# Mutations in a minibinder for an SMI1/KNR4 family protein

The target is an SMI1/KNR4 family protein from Pseudomonadota, and the sequence used here may be a single domain of it.

Target sequence: MSDVTAEQVEELVASYPKIVNFGNEADAASDDWIERAEHRLGFPLSTSYKWFIKRYGGGEIGGEEIYSIYGLDFDTANGGDIVYQHIIGQSIGIIAENKVVVSETDYGEIYFFNYLYHSDAECPVYLRLPSGDEVLYSENFFEFLCKRIKAHISE

Starting minibinder, 91 residues: SSVAERLEEVEEVNAPYRILNKIVLSKKWETEKLMRMIKRIIEESGGKDKEAIEALEILEEKIEELEEIIEELEEIIEELEEIIEELKAQL

Modelled complex:
Amino acid sequence: MSDVTAEQVEELVASYPKIVNFGNEADAASDDWIERAEHRLGFPLSTSYKWFIKRYGGGEIGGEEIYSIYGLDFDTANGGDIVYQHIIGQSIGIIAENKVVVSETDYGEIYFFNYLYHSDAECPVYLRLPSGDEVLYSENFFEFLCKRIKAHISE
Amino acid sequence: SSVAERLEEVEEVNAPYRILNKIVLSKKWETEKLMRMIKRIIEESGGKDKEAIEALEILEEKIEELEEIIEELEEIIEELEEIIEELKAQL
């Protein structure tokens, strides 16, 4: 299992404010909305992802939005709500029920929680390439965030 | 207790502005993503794809509108959060 910590994420976020544009704890969705999201998705949200929602509330890394929970009705939230995005992806047939998209690039890359392989506490993030190939990207969301931020630093 | 009650009231006023700000920011990021995709189409055409150029102009206007809304929301939120910090210091 990855040993990336929440503290390491916070240090990286604070170090690169021109790349990382996250909110703060005032933007966190309530526990009730998080529970509603889990019920609607049919899966538990990972500990590392719930930490992100509560710590930052959402945002973007180098222009790539990281979906969050907006605290609005999921069928009409429109845009960066992870449940809304899952509903739309399923309705148009581009995503399976056990793959929950968390970020998409303008090069056609899709990052998603792959619930085929989740544990009680964490869910791996996979990358779907424009070719349709799917590969493991990170073991948990802490590692995901760090890898995405570092990818934009080297650009 | 009066300070604590006023803090709760101001936080309740601030919360919906923060939610709206998240929504507008997300719309801006989505629009910016589309603009980057369209700019690549224009570049690949050697600057000759007139439909893509027109679409880019529309999206640029949308960005300006979203930025104005964000500026207004951020000013309101900043003022409310200054009050929140002042009240917290009195507890």

The site on the target combines acidic residues (Asp27, Glu60, Glu65, Asp106), several glycines and the larger side chains of Tyr70, Leu72 and Tyr107. The binder lays its first helix across this surface. All structures and binding outcomes here come from computation, not measurement. Each variant is built on and compared with the template, meaning the best design so far.

1. Binder Lys22, in the first helix, rests against target Asp27 and Tyr70 and hydrogen-bonds to the Asp27 backbone. How does the Lys22Arg variant compare with the template? Prediction: It probably underperforms by a wide margin. Arg22 still touches both residues, forms a salt bridge with Asp27 and moves its hydrogen bond to the backbone of target Gly58. Elsewhere, binder Lys33 gains a salt bridge to target Glu104, but binder Ile19 loses target Leu72, and binder Lys33 and Met37 lose target Asp106. In this template, accommodating the larger side chain may shift the helix at the expense of other contacts.

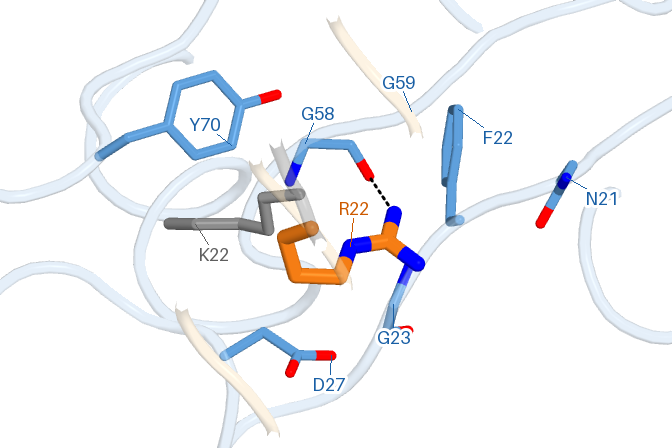
Lys22Arg is shown near target Asp27, Gly58 and Tyr70, with the old side chain gray, the new one orange and target residues blue. Throughout, dashed lines are the polar contacts of just the one model drawn; the description keeps to bonds found in a majority of the models.

2. Binder Arg36, farther along the first helix, lies against target Asp106, forms a salt bridge with it and hydrogen-bonds to the backbone of target Gly63. The Arg36Tyr variant and the template bind about equally: true or false? Prediction: False; the variant is expected to bind far worse. It cannot be placed reliably on the target. Tyrosine has no positive charge to pair with Asp106, and its rigid ring is probably a poor substitute for arginine's flexible reach.

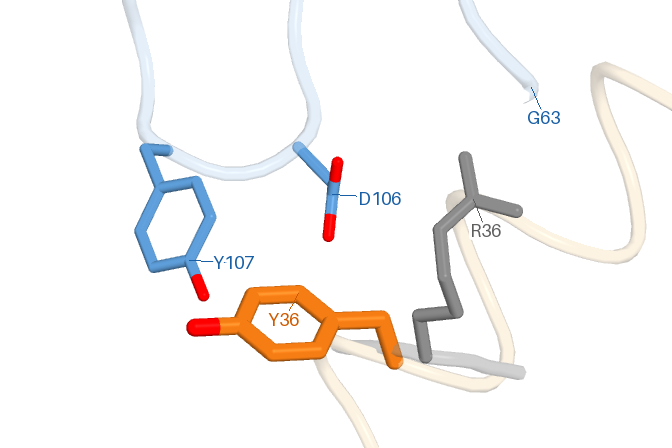
Arg36Tyr is overlaid on the template's pose beside target Gly63, Asp106 and Tyr107.

3. Arg36Gln puts an amide in place of the same binder arginine, the partner of target Gly63 and Asp106. Is this variant a tighter or a looser binder than the template? Prediction: Much looser, as modelled, and its position on the target is uncertain. Glutamine can donate hydrogen bonds, but it is shorter and neutral. Together with the tyrosine result, this suggests that the position depends on arginine's charge, its reach or both.

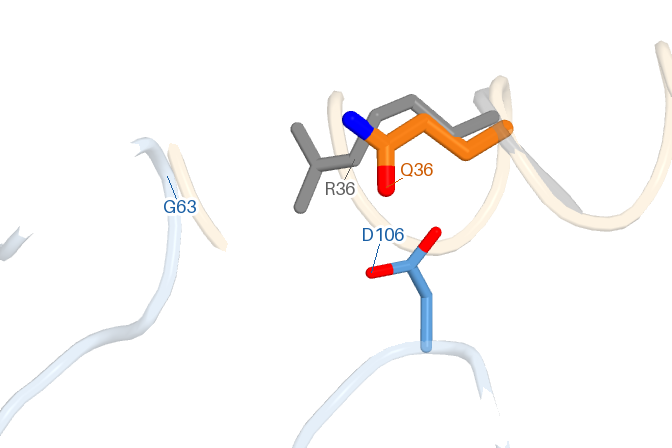
Arg36Gln is superimposed on the template's pose next to target Gly63 and Asp106.

4. Binder Arg18, at one end of the first helix's contact strip, hydrogen-bonds to target Asn24, touches Ala26 and forms a salt bridge with Asp27. True or false: with Arg18Gly, the binder no longer binds as well as the template? Prediction: True; computed binding is far weaker. No dependable arrangement of the complex emerges. Glycine removes the side chain behind those contacts and also tends to destabilize helices, so either effect could contribute.

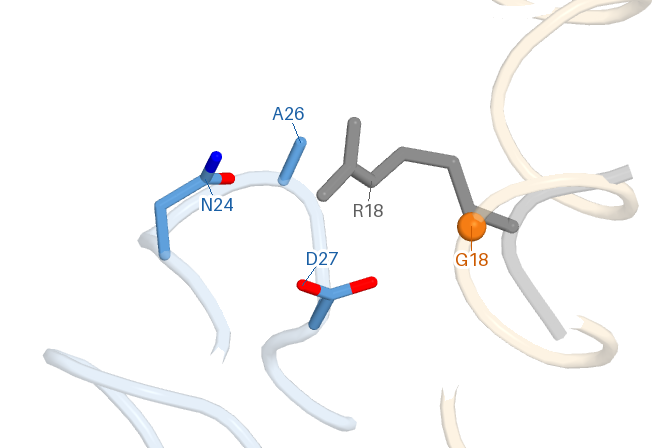
Arg18Gly is laid onto the template's pose near target Asn24, Ala26 and Asp27.

5. Binder Ala15 sits about one helical turn before Arg18 and has no lasting contact with the target. How would you describe the impact of Ala15Lys on binding? Prediction: Positive, most likely. Lys15 makes no consistent contact either, so direct interactions do not explain the gain. An extra positive charge may complement the acidic site from a distance. This variant becomes the template.

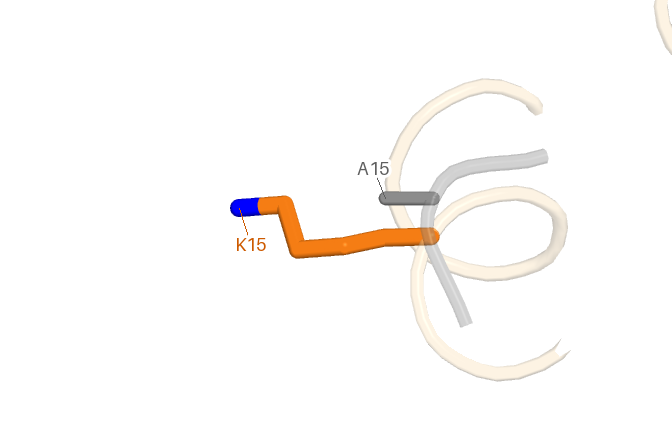
Ala15Lys is shown, with no target residue near enough to draw.

6. Binder Ser2 and Leu25 lie in the first helix and Glu72 in the second, and none steadily touches the target. How does the variant with Ser2Thr, Leu25Asn and Glu72Gly compare with the template? Prediction: It probably falls far short. The modelling does not settle on a bound position. Asparagine and glycine favor helices less than the residues they replace, so the fold may suffer, but no single mutation can be blamed.

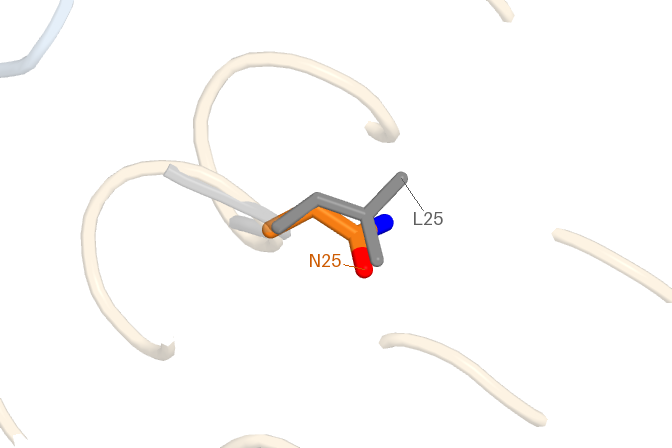
Leu25Asn is overlaid on the template's pose, with no target residue within drawing range.

7. Binder Asn14, next to Lys15 in the first helix, has no regular partner on the target. The Asn14Asp variant and the template bind about equally: true or false? Prediction: False; predicted binding is much worse. The variant's placement is unreliable, and no contact of Asn14 accounts for the loss. Added negative charge facing an acidic target might be costly in this particular template, though that is a tentative reading.

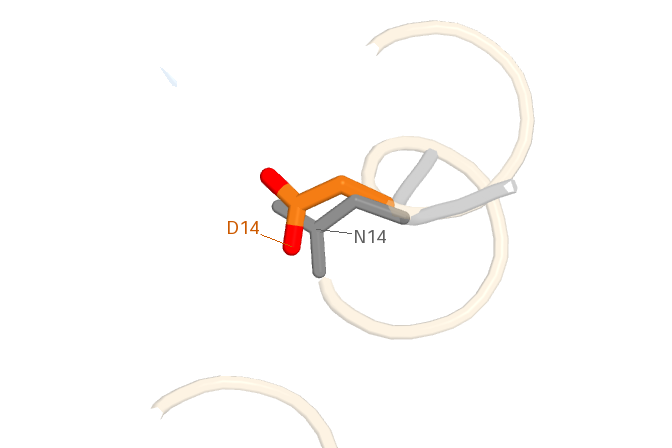
Asn14Asp is superimposed on the template's pose, too far from target residues for any to appear.

8. Binder Met37, in the first helix, leans on target Asp106. Relative to the template, is the Met37Leu variant a tighter or a looser binder? Prediction: Far looser, by computation. Its docking is too uncertain to assign new contacts. Both side chains are hydrophobic and similar in size, so leucine's particular shape may fit poorly here, but the cause is unresolved.

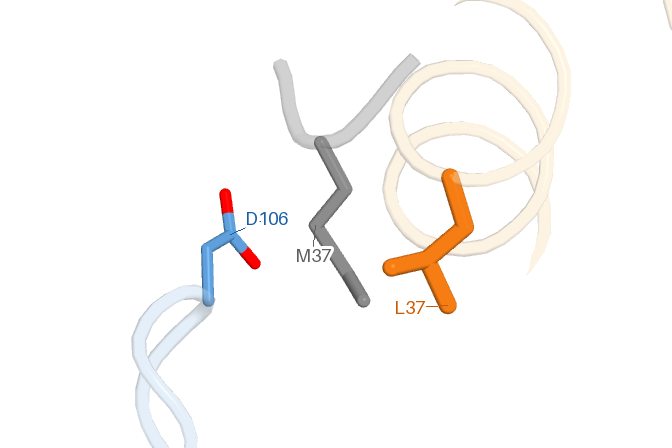
Met37Leu is shown beside target Asp106.

9. In the template's first helix, Arg18 touches target Ala26 and pairs with Asp27. Binder Lys22 rests on target Asp27 and Tyr70 and hydrogen-bonds to the backbones of Asp27 and Ile69. Binder Ser26 hydrogen-bonds to target Glu65, Tyr70 and the Gly80 backbone. True or false: with Arg18Asn, Lys22Asn and Ser26Gln, the binder no longer binds as well as the template? Prediction: True; it is expected to bind much less well. No trustworthy complex results. Losing positive charge near Asp27 and crowding the space around serine are both plausible causes, and this variant cannot separate them.

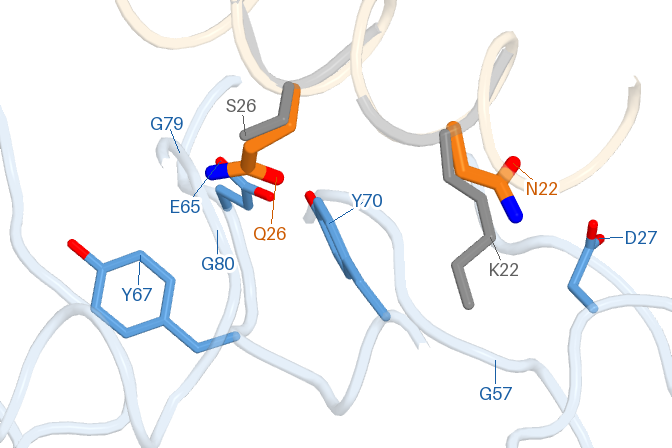
Ser26Gln and Lys22Asn are laid onto the template's pose among target Asp27, Glu65, Tyr70 and Gly80.

10. Binder Ile19 contacts target Leu72 from the first helix, while binder Arg18 and Ser26 hold the contacts just described. How would you describe the combined impact of Arg18Asp, Ile19Met and Ser26Thr on binding? Prediction: Strongly negative, most likely. How the variant would sit on the target is unclear. Aspartate at position 18 could repel target Asp27, although the reshaped side chain at 19 and the added methyl group at 26 may also matter.

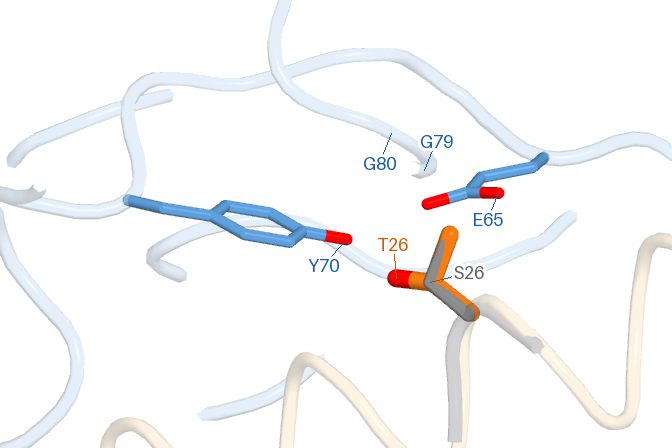
Ser26Thr is overlaid on the template's pose near target Glu65, Tyr70, Gly79 and Gly80.

11. Binder Ile23, in the first helix, nestles against target Tyr70 and Leu72. Binder Glu44 in that helix and Lys62 in the second make no sustained target contact. How does the variant with Ile23Val, Glu44Ala and Lys62Glu compare with the template? Prediction: It probably outperforms the template. The smaller Val23 keeps Tyr70 but no longer reaches Leu72, while Ala44 and Glu62 remain without steady partners. These contacts do not explain the gain. A subtly better fit or a more favorable charge distribution is possible, and credit belongs to the set. All three mutations join Lys15 in the new template.

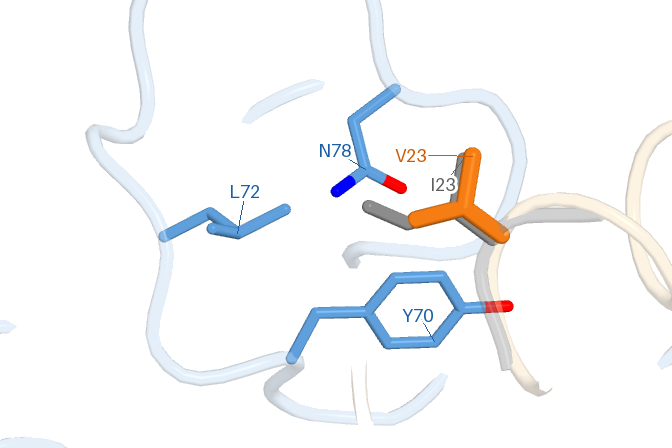
Ile23Val is shown with target Tyr70, Leu72 and Asn78.

12. Binder Arg18 still lies against target Ala26 and forms its salt bridge with Asp27. The Arg18Asn variant and the template bind about equally: true or false? Prediction: False; the variant is modelled to bind far worse, with no well-defined position on the target. Short, neutral asparagine cannot replace the salt bridge. As with glycine, the result points to a need for a long, positively charged side chain here.

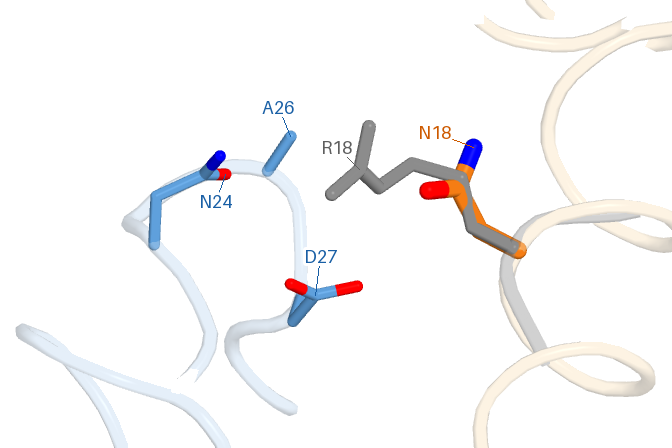
Arg18Asn is superimposed on the template's pose beside target Asn24, Ala26 and Asp27.

13. Binder Asn14 has no steady target partner, Lys22 touches target Asp27 and Tyr70 while bonding to the Asp27 backbone, and binder Met37 meets target Asp106. Is the variant with Asn14Asp, Lys22Arg and Met37Ile a tighter or a looser binder than the template? Prediction: Neither; predicted affinity is about the same. Arg22 touches Asp27 and Tyr70 and hydrogen-bonds to the backbone of target Gly58, Ile37 keeps the Asp106 contact, and Asp14 gains none. Asn14Asp and Lys22Arg were each very costly alone in earlier templates, so their effects appear to depend on the surrounding sequence. Which difference makes them tolerable is unknown. The template is unchanged.

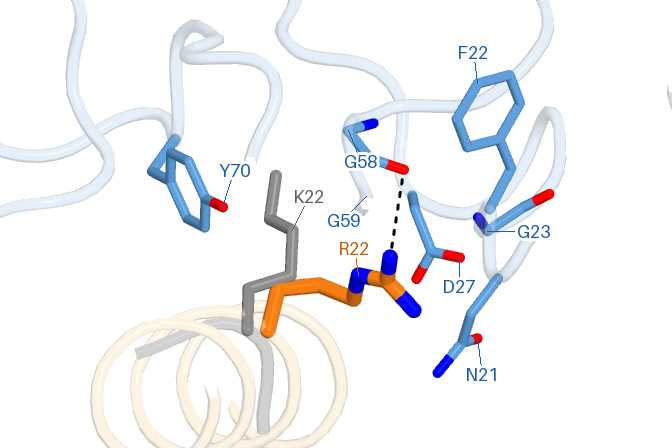
Lys22Arg is shown near target Asp27, Gly58, Gly59 and Tyr70.

14. Binder Arg18 and Lys22 both engage target Asp27, and binder Ser26 hydrogen-bonds to target Glu65 and the Gly80 backbone. True or false: with Arg18Glu, Lys22Ile and Ser26His, the binder no longer binds as well as the template? Prediction: True; computed binding drops steeply. The bound geometry is left in doubt. Glutamate may repel Asp27, the isoleucine side chain cannot donate a hydrogen bond, and histidine may be too bulky for serine's place. Their separate shares are unknown.

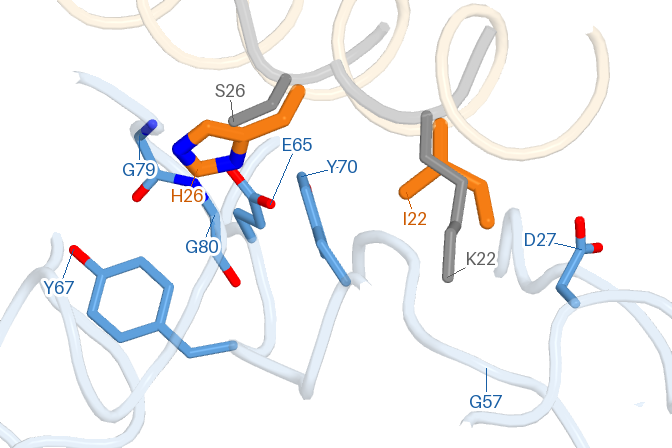
Lys22Ile and Ser26His are laid onto the template's pose among target Asp27, Glu65, Tyr70 and Gly80.

15. Binder Ile63 lies in the second helix and makes no persistent contact with the target. How would you describe the impact of Ile63Val on binding? Prediction: Negligible, most likely. Val63 also stays out of the interface, and this small trim of a hydrophobic side chain probably leaves the binding helix undisturbed. The mutation is not carried forward.

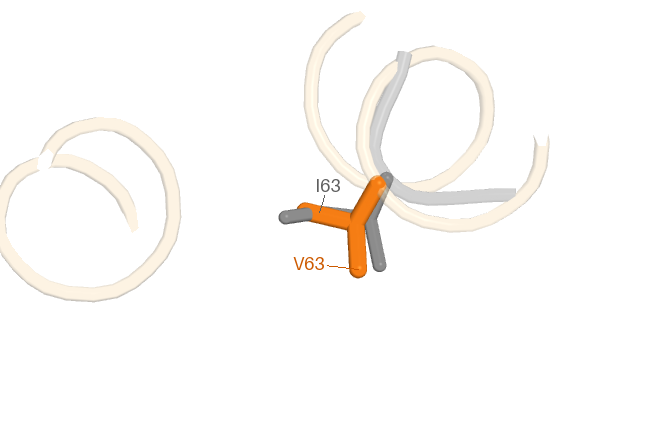
Ile63Val is shown, with no target residue close enough to include.

The best design overall is variant 11, which carries Ala15Lys, Ile23Val, Glu44Ala and Lys62Glu. It is predicted to bind better than the starting design, and its interface is modelled with confidence.

Final sequence: SSVAERLEEVEEVNKPYRILNKVVLSKKWETEKLMRMIKRIIEASGGKDKEAIEALEILEEEIEELEEIIEELEEIIEELEEIIEELKAQL

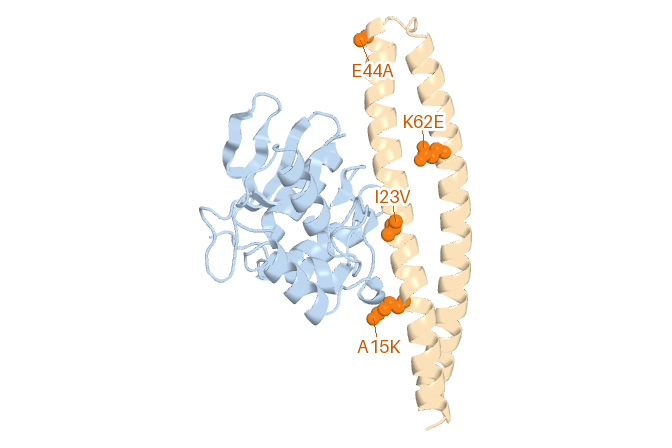
The final complex is shown with the target pale blue, the binder pale orange and the side chains that differ from the start as orange spheres.

Against this target, the predictions favor a helix with long, positive side chains at both ends of its contact strip: binder Arg18 for target Asp27, and binder Arg36 and Arg40 for target Asp106. Single mutations support the arginines at 18 and 36. The roles of binder Arg40, of Lys33 against target Asp106, and of binder Trp29 over target Gly59, Glu60 and Glu65 rest on modelled contacts alone.

Between those ends, the favored binder offers hydrophobic Ile19 and Val23 to target Leu72 and Tyr70, respectively. It also keeps a small hydrogen-bonding Ser26 for target Glu65 and Gly80, although these binder positions change only alongside others. Binder Lys22 and Met37 are the safer choices, with arginine and isoleucine tolerated there in one combination. Outside the direct contacts, lysine is favored over alanine at 15.

The predictions argue against replacing Arg18 or Arg36, placing leucine at 37, or changing several polar contacts at once. They also suggest caution with aspartate at 14 and with helix-weakening residues, even at positions that do not touch the target.